The binder covers a helical surface on a DUF1090 domain-containing protein from an uncultured Shewanella species. It is a highly charged patch, with lysines toward one end, acidic side chains across the middle and far end, and alanines, leucines and isoleucines in between. The binder, a 66-residue miniprotein, lays two helices against it.

Target sequence: MLKQYIFLFHHRSMLSRTLTLISLLAFMAISFQSVASESCNQLIGCEQKYCEISQQLNAAKQYNNKNKIKGLTTALDQAKAHCSNAKLKEELTEKISEAKKELADYDADLIAAESAGKKQKVNKYQNKIKEEEVKIKQWEVELTKLKPSPND

Starting binder: DLDEAAEAILSALFELRRKMTQVQQEIAESGGGEDAPALEEELAEIRAEMKALIALLKRVEAAQKQ

Backbone model:
């Protein structure tokens, strides 16, 4: 059975050498996930903030930048002492509410532009609406993932 | 209370806009098929409801400033 899987990968198309390497990389999806899990983008709220500061601090240490090391160490200590996911949740809720208010204004402008037959303005407001909807959707997902934190 | 009313209207507008986007995509994908007239009617109903909610929101916002 295992030999048949290896043989099937070798049978795929003109890039058998490349397909073999791609198959090894595909089976090392754990390695890809390990690289992605080292990324701060998979974290949210306070943990993402700690991760981002820590990455900058590690870079400053590699370049032996003493002023940045001092500043980033202080920033990390301040973040750990004061960051609150409950406060971040409140701030994110306010951002979402304000963005929804902006969308209502764009909707009014879109309806007026449609009624006036102003096709360039219609396209403008449709694009502005799409941009805000992307932000709100991302923020709403982030809002649902925020967990209680020590400083809450 | 006026703040709760404004938030409910904003949430309703947000959901209506998402529904409007879905209907617009269905119209584009239909290529003028048999479902297009029904979809265009649904789109018109959504726009009318959004216009009514926007007008209501403006009245609520005006009341909040008094």
């Amino acid at each position: 059975m295992l030999k048949q899987y290896i043989f099937l990968f070798h049978h795929r198309s003109m890039l058998s050498r490349t397909l073999t390497l791609i198959s090894l990389l595909a089976f090392m999806a754990i390695s890809f996930q390990s690289v992605a899990s080292e990324s701060c983008n998979q974290l949210i709220g306070c943990e993402q903030k700690y991760c981002e500061i820590s990455q900058q601090l590690n870079a400053a240490k590699q370049y032996n930048n003493k002023n940045k090391i001092k500043g980033l160490t202080t920033a990390l200590d301040q973040a750990k002492a004061h960051c609150s996911n409950a406060k971040l949740k409140e701030e994110l809720t306010e951002k979402i509410s304000e963005a929804k208010k902006e969308l209502a204004d764009y909707d009014a402008d879109l309806i007026a532009a449609e009624s006036a037959g102003k096709k360039q303005k219609v396209n403008k407001y449709q694009n502005k609406i799409k941009e805000e909807e992307v932000k709100i959707k991302q923020w709403e997902v982030e809002l649902t993932k925020l967990k209680p934190s020590p400083n809450d | 209370d006026l703040d709760e009313a404004a938030e409910a209207i904003l949430s309703a507008l947000f959901e209506l806009r998402r529904k409007m986007t879905q209907v617009q995509q269905e119209i584009a994908e239909s290529g003028g098929g048999e479902d297009a007239p029904a979809l265009e009617e649904e789109l018109a109903e959504i726009r009318a409801e959004m216009k009514a909610l926007i007008a209501l929101l403006k009245r609520v916002e005006a009341a909040q400033k008094q």

All structures here are computed, and every verdict on binding is a prediction rather than a measurement. Each candidate is built from, and compared with, the best design so far, which we call the reference.

## Candidate 1: position 61

We begin with E to Q at position 61, on the binder's second helix, where the glutamate only grazes target K101. Predicted binding resembles that of the reference, which stays unchanged. The glutamine makes no lasting contact, so the negative charge seems to contribute little in this design.

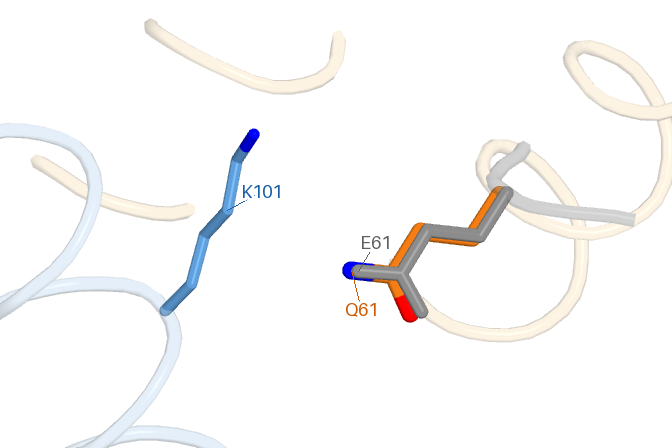
E to Q at position 61 near target K101, with the old side chain gray, the new one orange and the target blue. Here and below, any dashes link polar atoms that lie close in one sampled model; a bond that most other predictions lack is treated as absent in the text.

## Candidate 2: position 47

Next is R to Q at position 47, a second-helix arginine that forms a salt bridge with target E114. According to the model, this strengthens binding, and the candidate becomes the reference.

The glutamine hydrogen-bonds to E114 and lies against target I111. Binder Q24 also gains a hydrogen bond to E114, while binder F14 loses touch with target K100. The shorter, neutral side chain probably fits better beside the isoleucine and lets Q24 share the carboxylate.

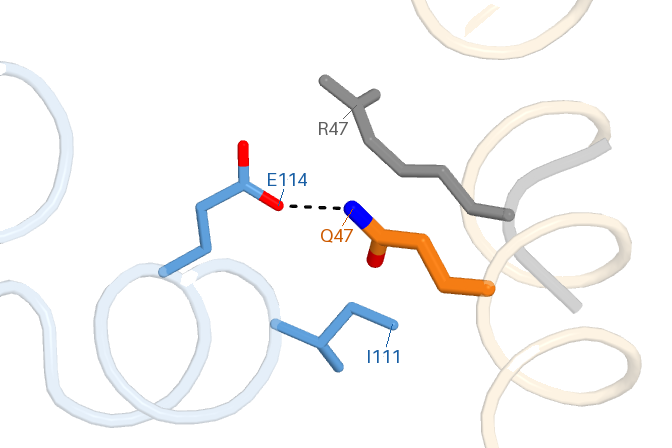
R to Q at position 47, with target I111 and E114.

## Candidate 3: positions 10, 17 and 54

This candidate combines L to R at position 10, R to S at position 17 and I to L at position 54. On the first helix, L10 rests against target K100 and K101, while R17 lies against target L103 and D107 and pairs with D107 and E133. On the second, I54 covers target D107 and A108.

The predicted effect is strongly unfavorable, and the model cannot place the binder reliably. Serine cannot replace the arginine's salt bridges, and R10 would bring positive charge to the lysines, but the three effects cannot be separated.

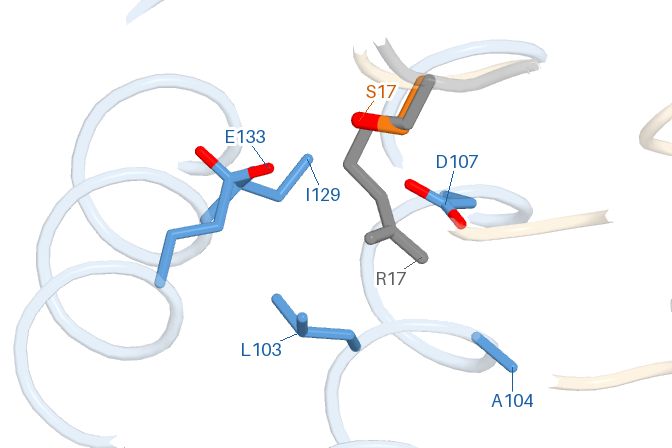
R to S at position 17, overlaid on the reference pose, with target L103, D107 and E133.

## Candidate 4: positions 7, 58 and 61

Here we have E to L at position 7, K to R at position 58 and E to Y at position 61. Binder E7 and E61 brush target K100 and K101 respectively, and binder K58 forms a salt bridge with target D105.

With these substitutions, the modelled complex appears far less stable, with no dependable binding arrangement. Removing both acids near the lysines may matter, although glutamine was tolerated at 61. The added bulk at 58 and 61 is another possibility.

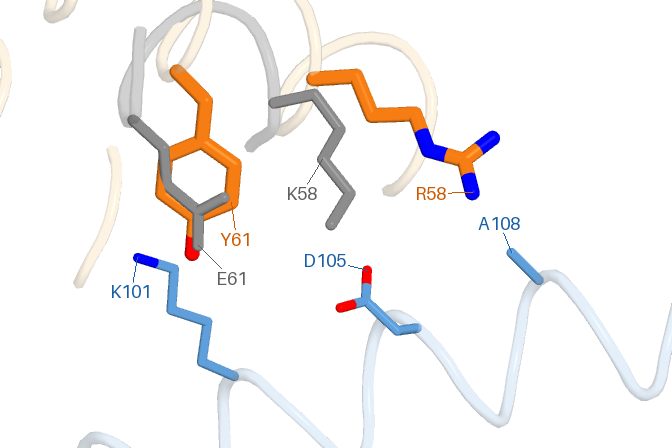
K to R at position 58 and E to Y at position 61, with target K101, D105 and A108.

## Candidate 5: positions 8, 23 and 26

The substitutions are A to E at position 8, V to T at position 23 and E to Q at position 26, all first-helix sites with no persistent hold on the target. Together they improve predicted binding, and all three enter the reference. The new side chains do not engage the target either, so contacts leave this gain unexplained.

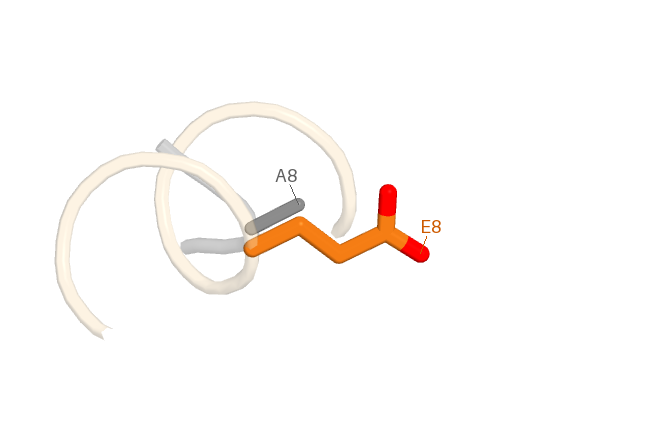
A to E at position 8, with no target residue close enough to draw.

## Candidate 6: positions 13 and 54

Now come L to P at position 13, which lightly touches target A104, and I to V at position 54, which sits over target D107 and A108. This variant is expected to bind far less tightly, and no convincing complex emerges. Proline lacks the backbone NH that a helix needs, making it the likelier cause, though the smaller valine may also cost some packing.

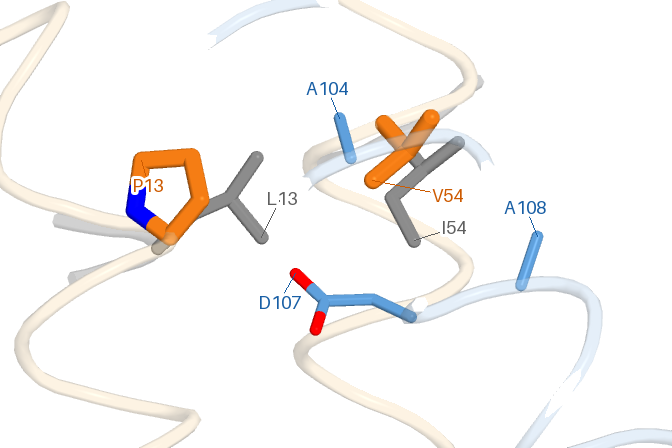
L to P at position 13 and I to V at position 54, overlaid on the reference pose, with target A104, D107 and A108.

## Candidate 7: positions 7, 24 and 57

This one carries E to R at position 7, Q to K at position 24 and L to Q at position 57. Binder Q24 hydrogen-bonds to target E114, while E7 and L57 just reach target S97 and A104 respectively. Predicted binding trails the reference by a wide margin.

K24 makes a salt bridge with E114, and binder F14 picks up target L103 and I136. However, R7 and Q57 hold nothing, and binder Q47 comes off target I111. The lysine may disturb the fit around E114, or the other substitutions may outweigh its salt bridge.

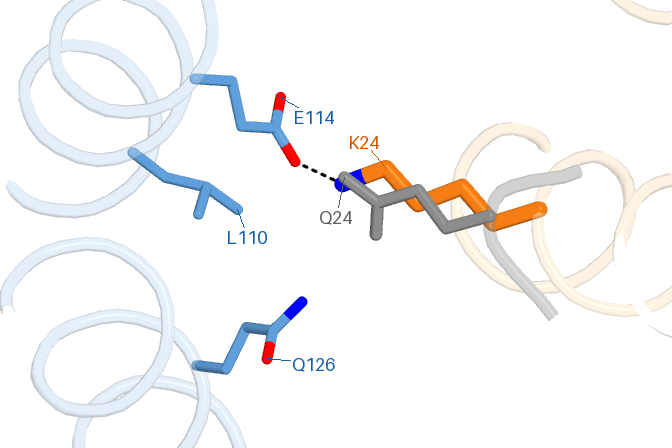
Q to K at position 24, with target L110, E114 and Q126.

## Candidate 8: positions 17, 20 and 24

Three first-helix residues change: R to Y at position 17, M to V at position 20 and Q to E at position 24. R17 pairs with target D107 and E133, M20 leans on target L110, and Q24 hydrogen-bonds to target E114.

In the model, binding falls sharply and the binder's placement becomes uncertain. Losing a positive charge and adding a negative one probably suits this acidic region poorly, and valine has less reach toward L110.

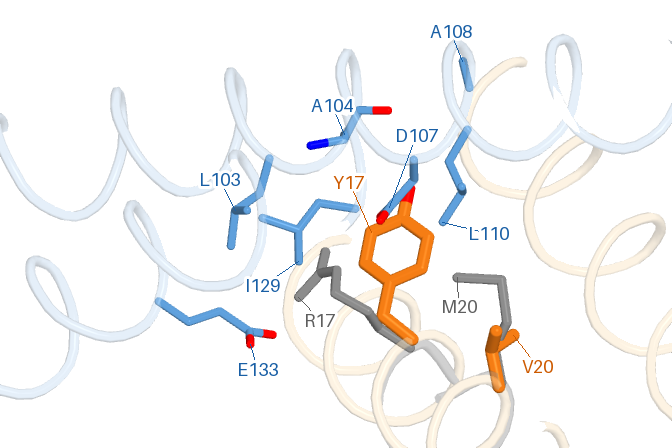
R to Y at position 17 and M to V at position 20, overlaid on the reference pose, with target D107, L110 and E133.

## Candidate 9: positions 17 and 43

Here R to Y at position 17 is paired with L to N at position 43. The arginine links target D107 and E133 and touches L103, whereas the second-helix leucine has no regular partner on the target.

The computed effect is again very unfavorable, with no trustworthy docking. Suspicion falls on the lost arginine, since tyrosine cannot form its salt bridges, but asparagine at 43 could also weaken the binder's own fold.

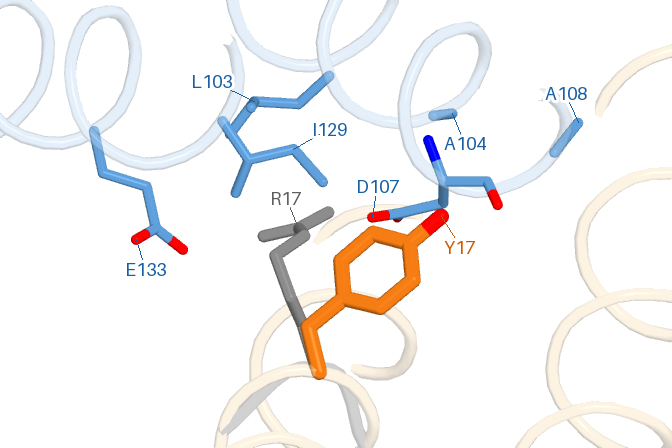
R to Y at position 17, overlaid on the reference pose, with target L103, D107 and E133.

## Candidate 10: positions 24, 47 and 50

We take Q to H at position 24, Q to A at position 47 and M to K at position 50. Both glutamines hydrogen-bond to target E114, Q47 also meets target I111, and M50 rests on target D107. The predicted complex looks much less stable than the reference.

H24 and A47 fail to engage the target, and the binder settles differently. K50 adds a salt bridge to D107, and binder F14 gains target K100, L103 and E133. These apparently cannot compensate for the lost grip around E114.

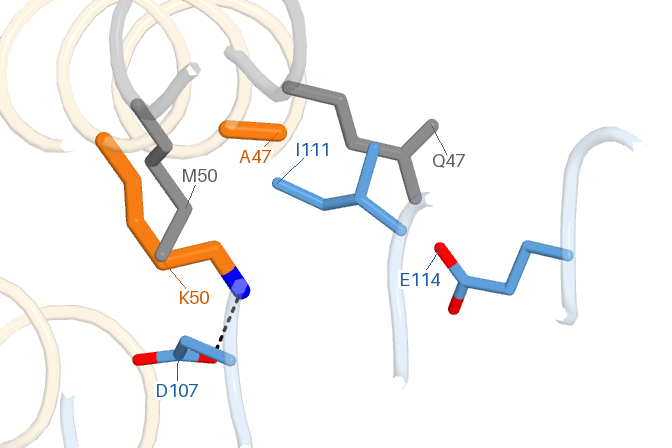
M to K at position 50 and Q to A at position 47, with target D107, I111 and E114.

## Candidate 11: positions 7, 57 and 58

This candidate has E to A at position 7, L to F at position 57 and K to L at position 58. Binder E7 and L57 skim target S97 and A104 respectively, and K58 pairs with target D105. The combination greatly reduces predicted binding.

A7 makes no lasting contact, F57 presses against target K101 and A104, and L58 only grazes D105 and A108. The binder moves, gaining contacts through F14, while its R17 stops packing against target D107, Q24 releases E114 and Q47 leaves I111. Extra bulk at 57 and the missing salt bridge at 58 could each upset the fit.

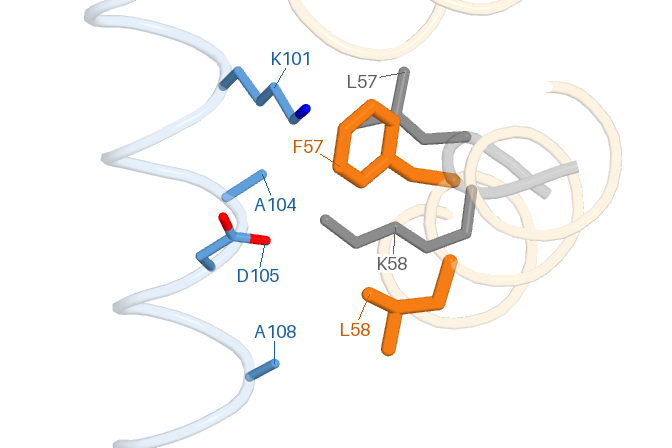
L to F at position 57 and K to L at position 58, with target K101, A104, D105 and A108.

## Candidate 12: positions 10 and 21

On the first helix we have L to F at position 10, which lies against target K100 and K101, and T to R at position 21, which has no stable contact. This variant is predicted to bind more tightly and becomes the reference.

F10 keeps the leucine's partners, and R21 forms a salt bridge with target E133. Binder E7 now pairs with K100, and binder Q64 hydrogen-bonds to K101. The ring plausibly suits the lysines' aliphatic stems while the arginine complements the acidic region, but neither can be credited alone.

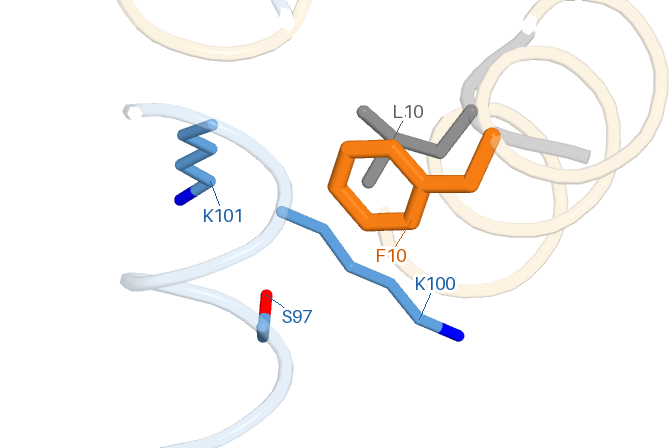
L to F at position 10, with target S97, K100 and K101.

## Candidate 13: position 61

The substitution is E to K at position 61, where the glutamate now lies against target K101. Predicted binding falls behind the reference, so the glutamate stays.

K61 still touches K101 and hydrogen-bonds to target S97, but binder Q64 loses its bond to K101. Since neutral glutamine was tolerated in an earlier design, the problem is probably positive charge beside the target's lysine.

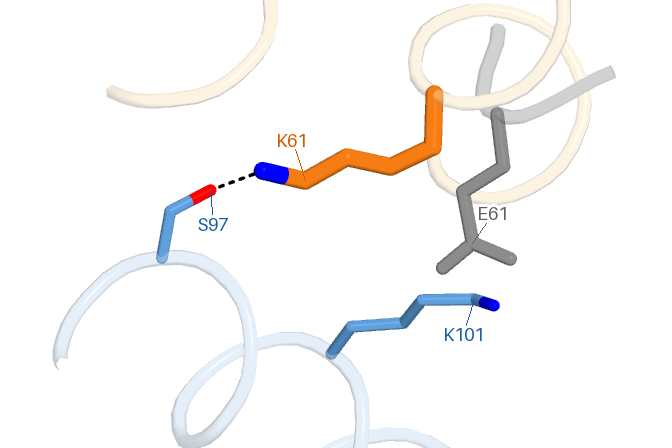
E to K at position 61, with target S97 and K101.

## Candidate 14: positions 51 and 56

On the second helix come K to L at position 51, which contacts target I111, and L to R at position 56, which does not engage the target. The model shows binding essentially unaffected, and neither is kept.

L51 touches both A108 and I111 on the target, binder I54 gains target A104, and R56 finds no partner. The lysine's stem may already provide the packing needed at 51.

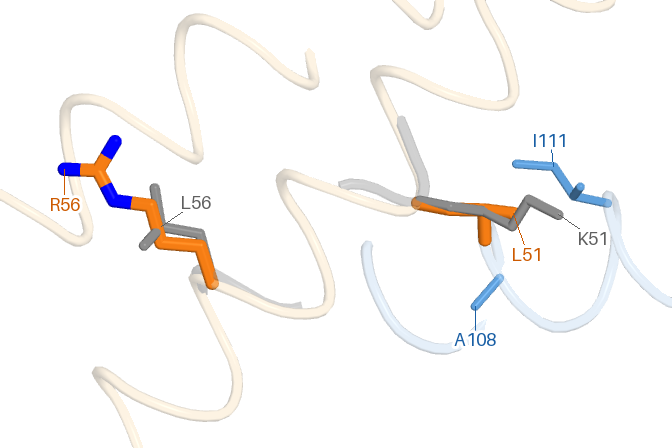
K to L at position 51 and L to R at position 56, with target A108 and I111.

## Candidate 15: positions 7, 13 and 17

Here we have E to D at position 7, L to D at position 13 and R to L at position 17. Binder E7 pairs with target K100, L13 brushes target A104, and R17 touches target L103 and pairs with D107 and E133.

The predicted effect is heavily unfavorable, and the model finds no reliable placement. Leucine cannot pair with the acids, D13 would put a charge beside a nonpolar residue, and D7 shortens the reach to K100. Any of these could contribute.

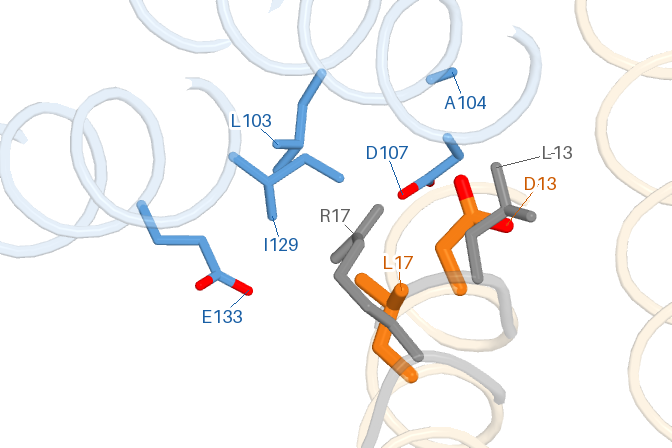
R to L at position 17 and L to D at position 13, overlaid on the reference pose, with target A104, D107 and E133.

## Candidate 16: positions 28 and 65

The substitutions are A to V at position 28, on the first helix, and K to A at position 65, near the binder's C-terminus. Neither original residue holds the target. The modelled complex appears about as stable as before, so the reference stands. The replacements likewise stay clear of the target, consistent with their small effect.

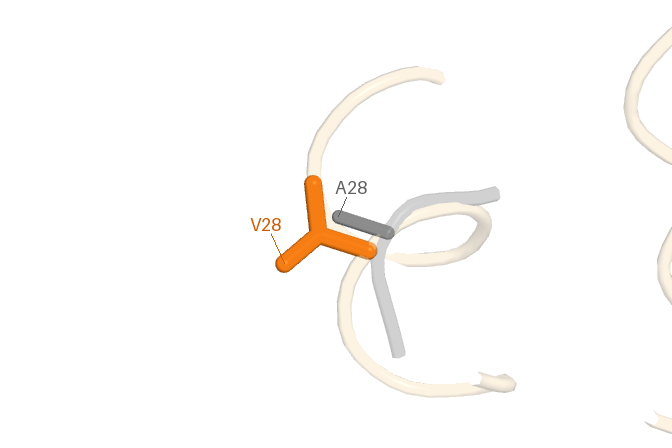
A to V at position 28, with no target residue close enough to draw.

## What the predictions favor

The best design overall is candidate 12, with a confidently modelled interface and predicted binding far better than at the start. It carries E8, F10, R21, T23, Q26 and Q47.

Final binder: DLDEAAEEIFSALFELRRKMRQTQQQIAESGGGEDAPALEEELAEIQAEMKALIALLKRVEAAQKQ

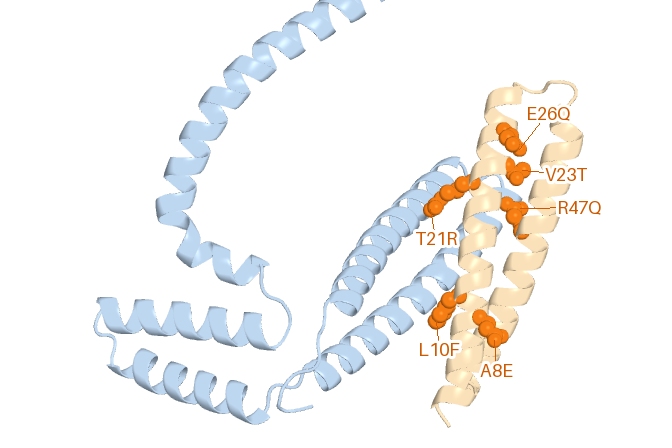
The final complex, with the target pale blue, the binder pale orange and the side chains that differ from the start as orange spheres.

Facing target D107 and E133, the predictions favor arginines at binder positions 17 and 21. Every candidate lacking R17 fares much worse, though each has other substitutions too. At target E114 they favor neutral glutamines at 24 and 47, and only at 47 is the benefit isolated.

In the middle, binder M50, I54 and the stem of K51 supply nonpolar packing over target D107, A108 and I111, while binder K58 pairs with target D105. Around target K100 and K101, the favored binder has a hydrophobic residue at 10, glutamates at 7 and 61, and a hydrogen-bonding glutamine at 64.

The predictions argue against positive charge at 61 and, less directly, against proline in the first helix or combinations that strip away R17, K58 or the glutamine pair. A new salt bridge or extra contact through binder F14 is a poor trade when the fit around target I111 and E114 is lost.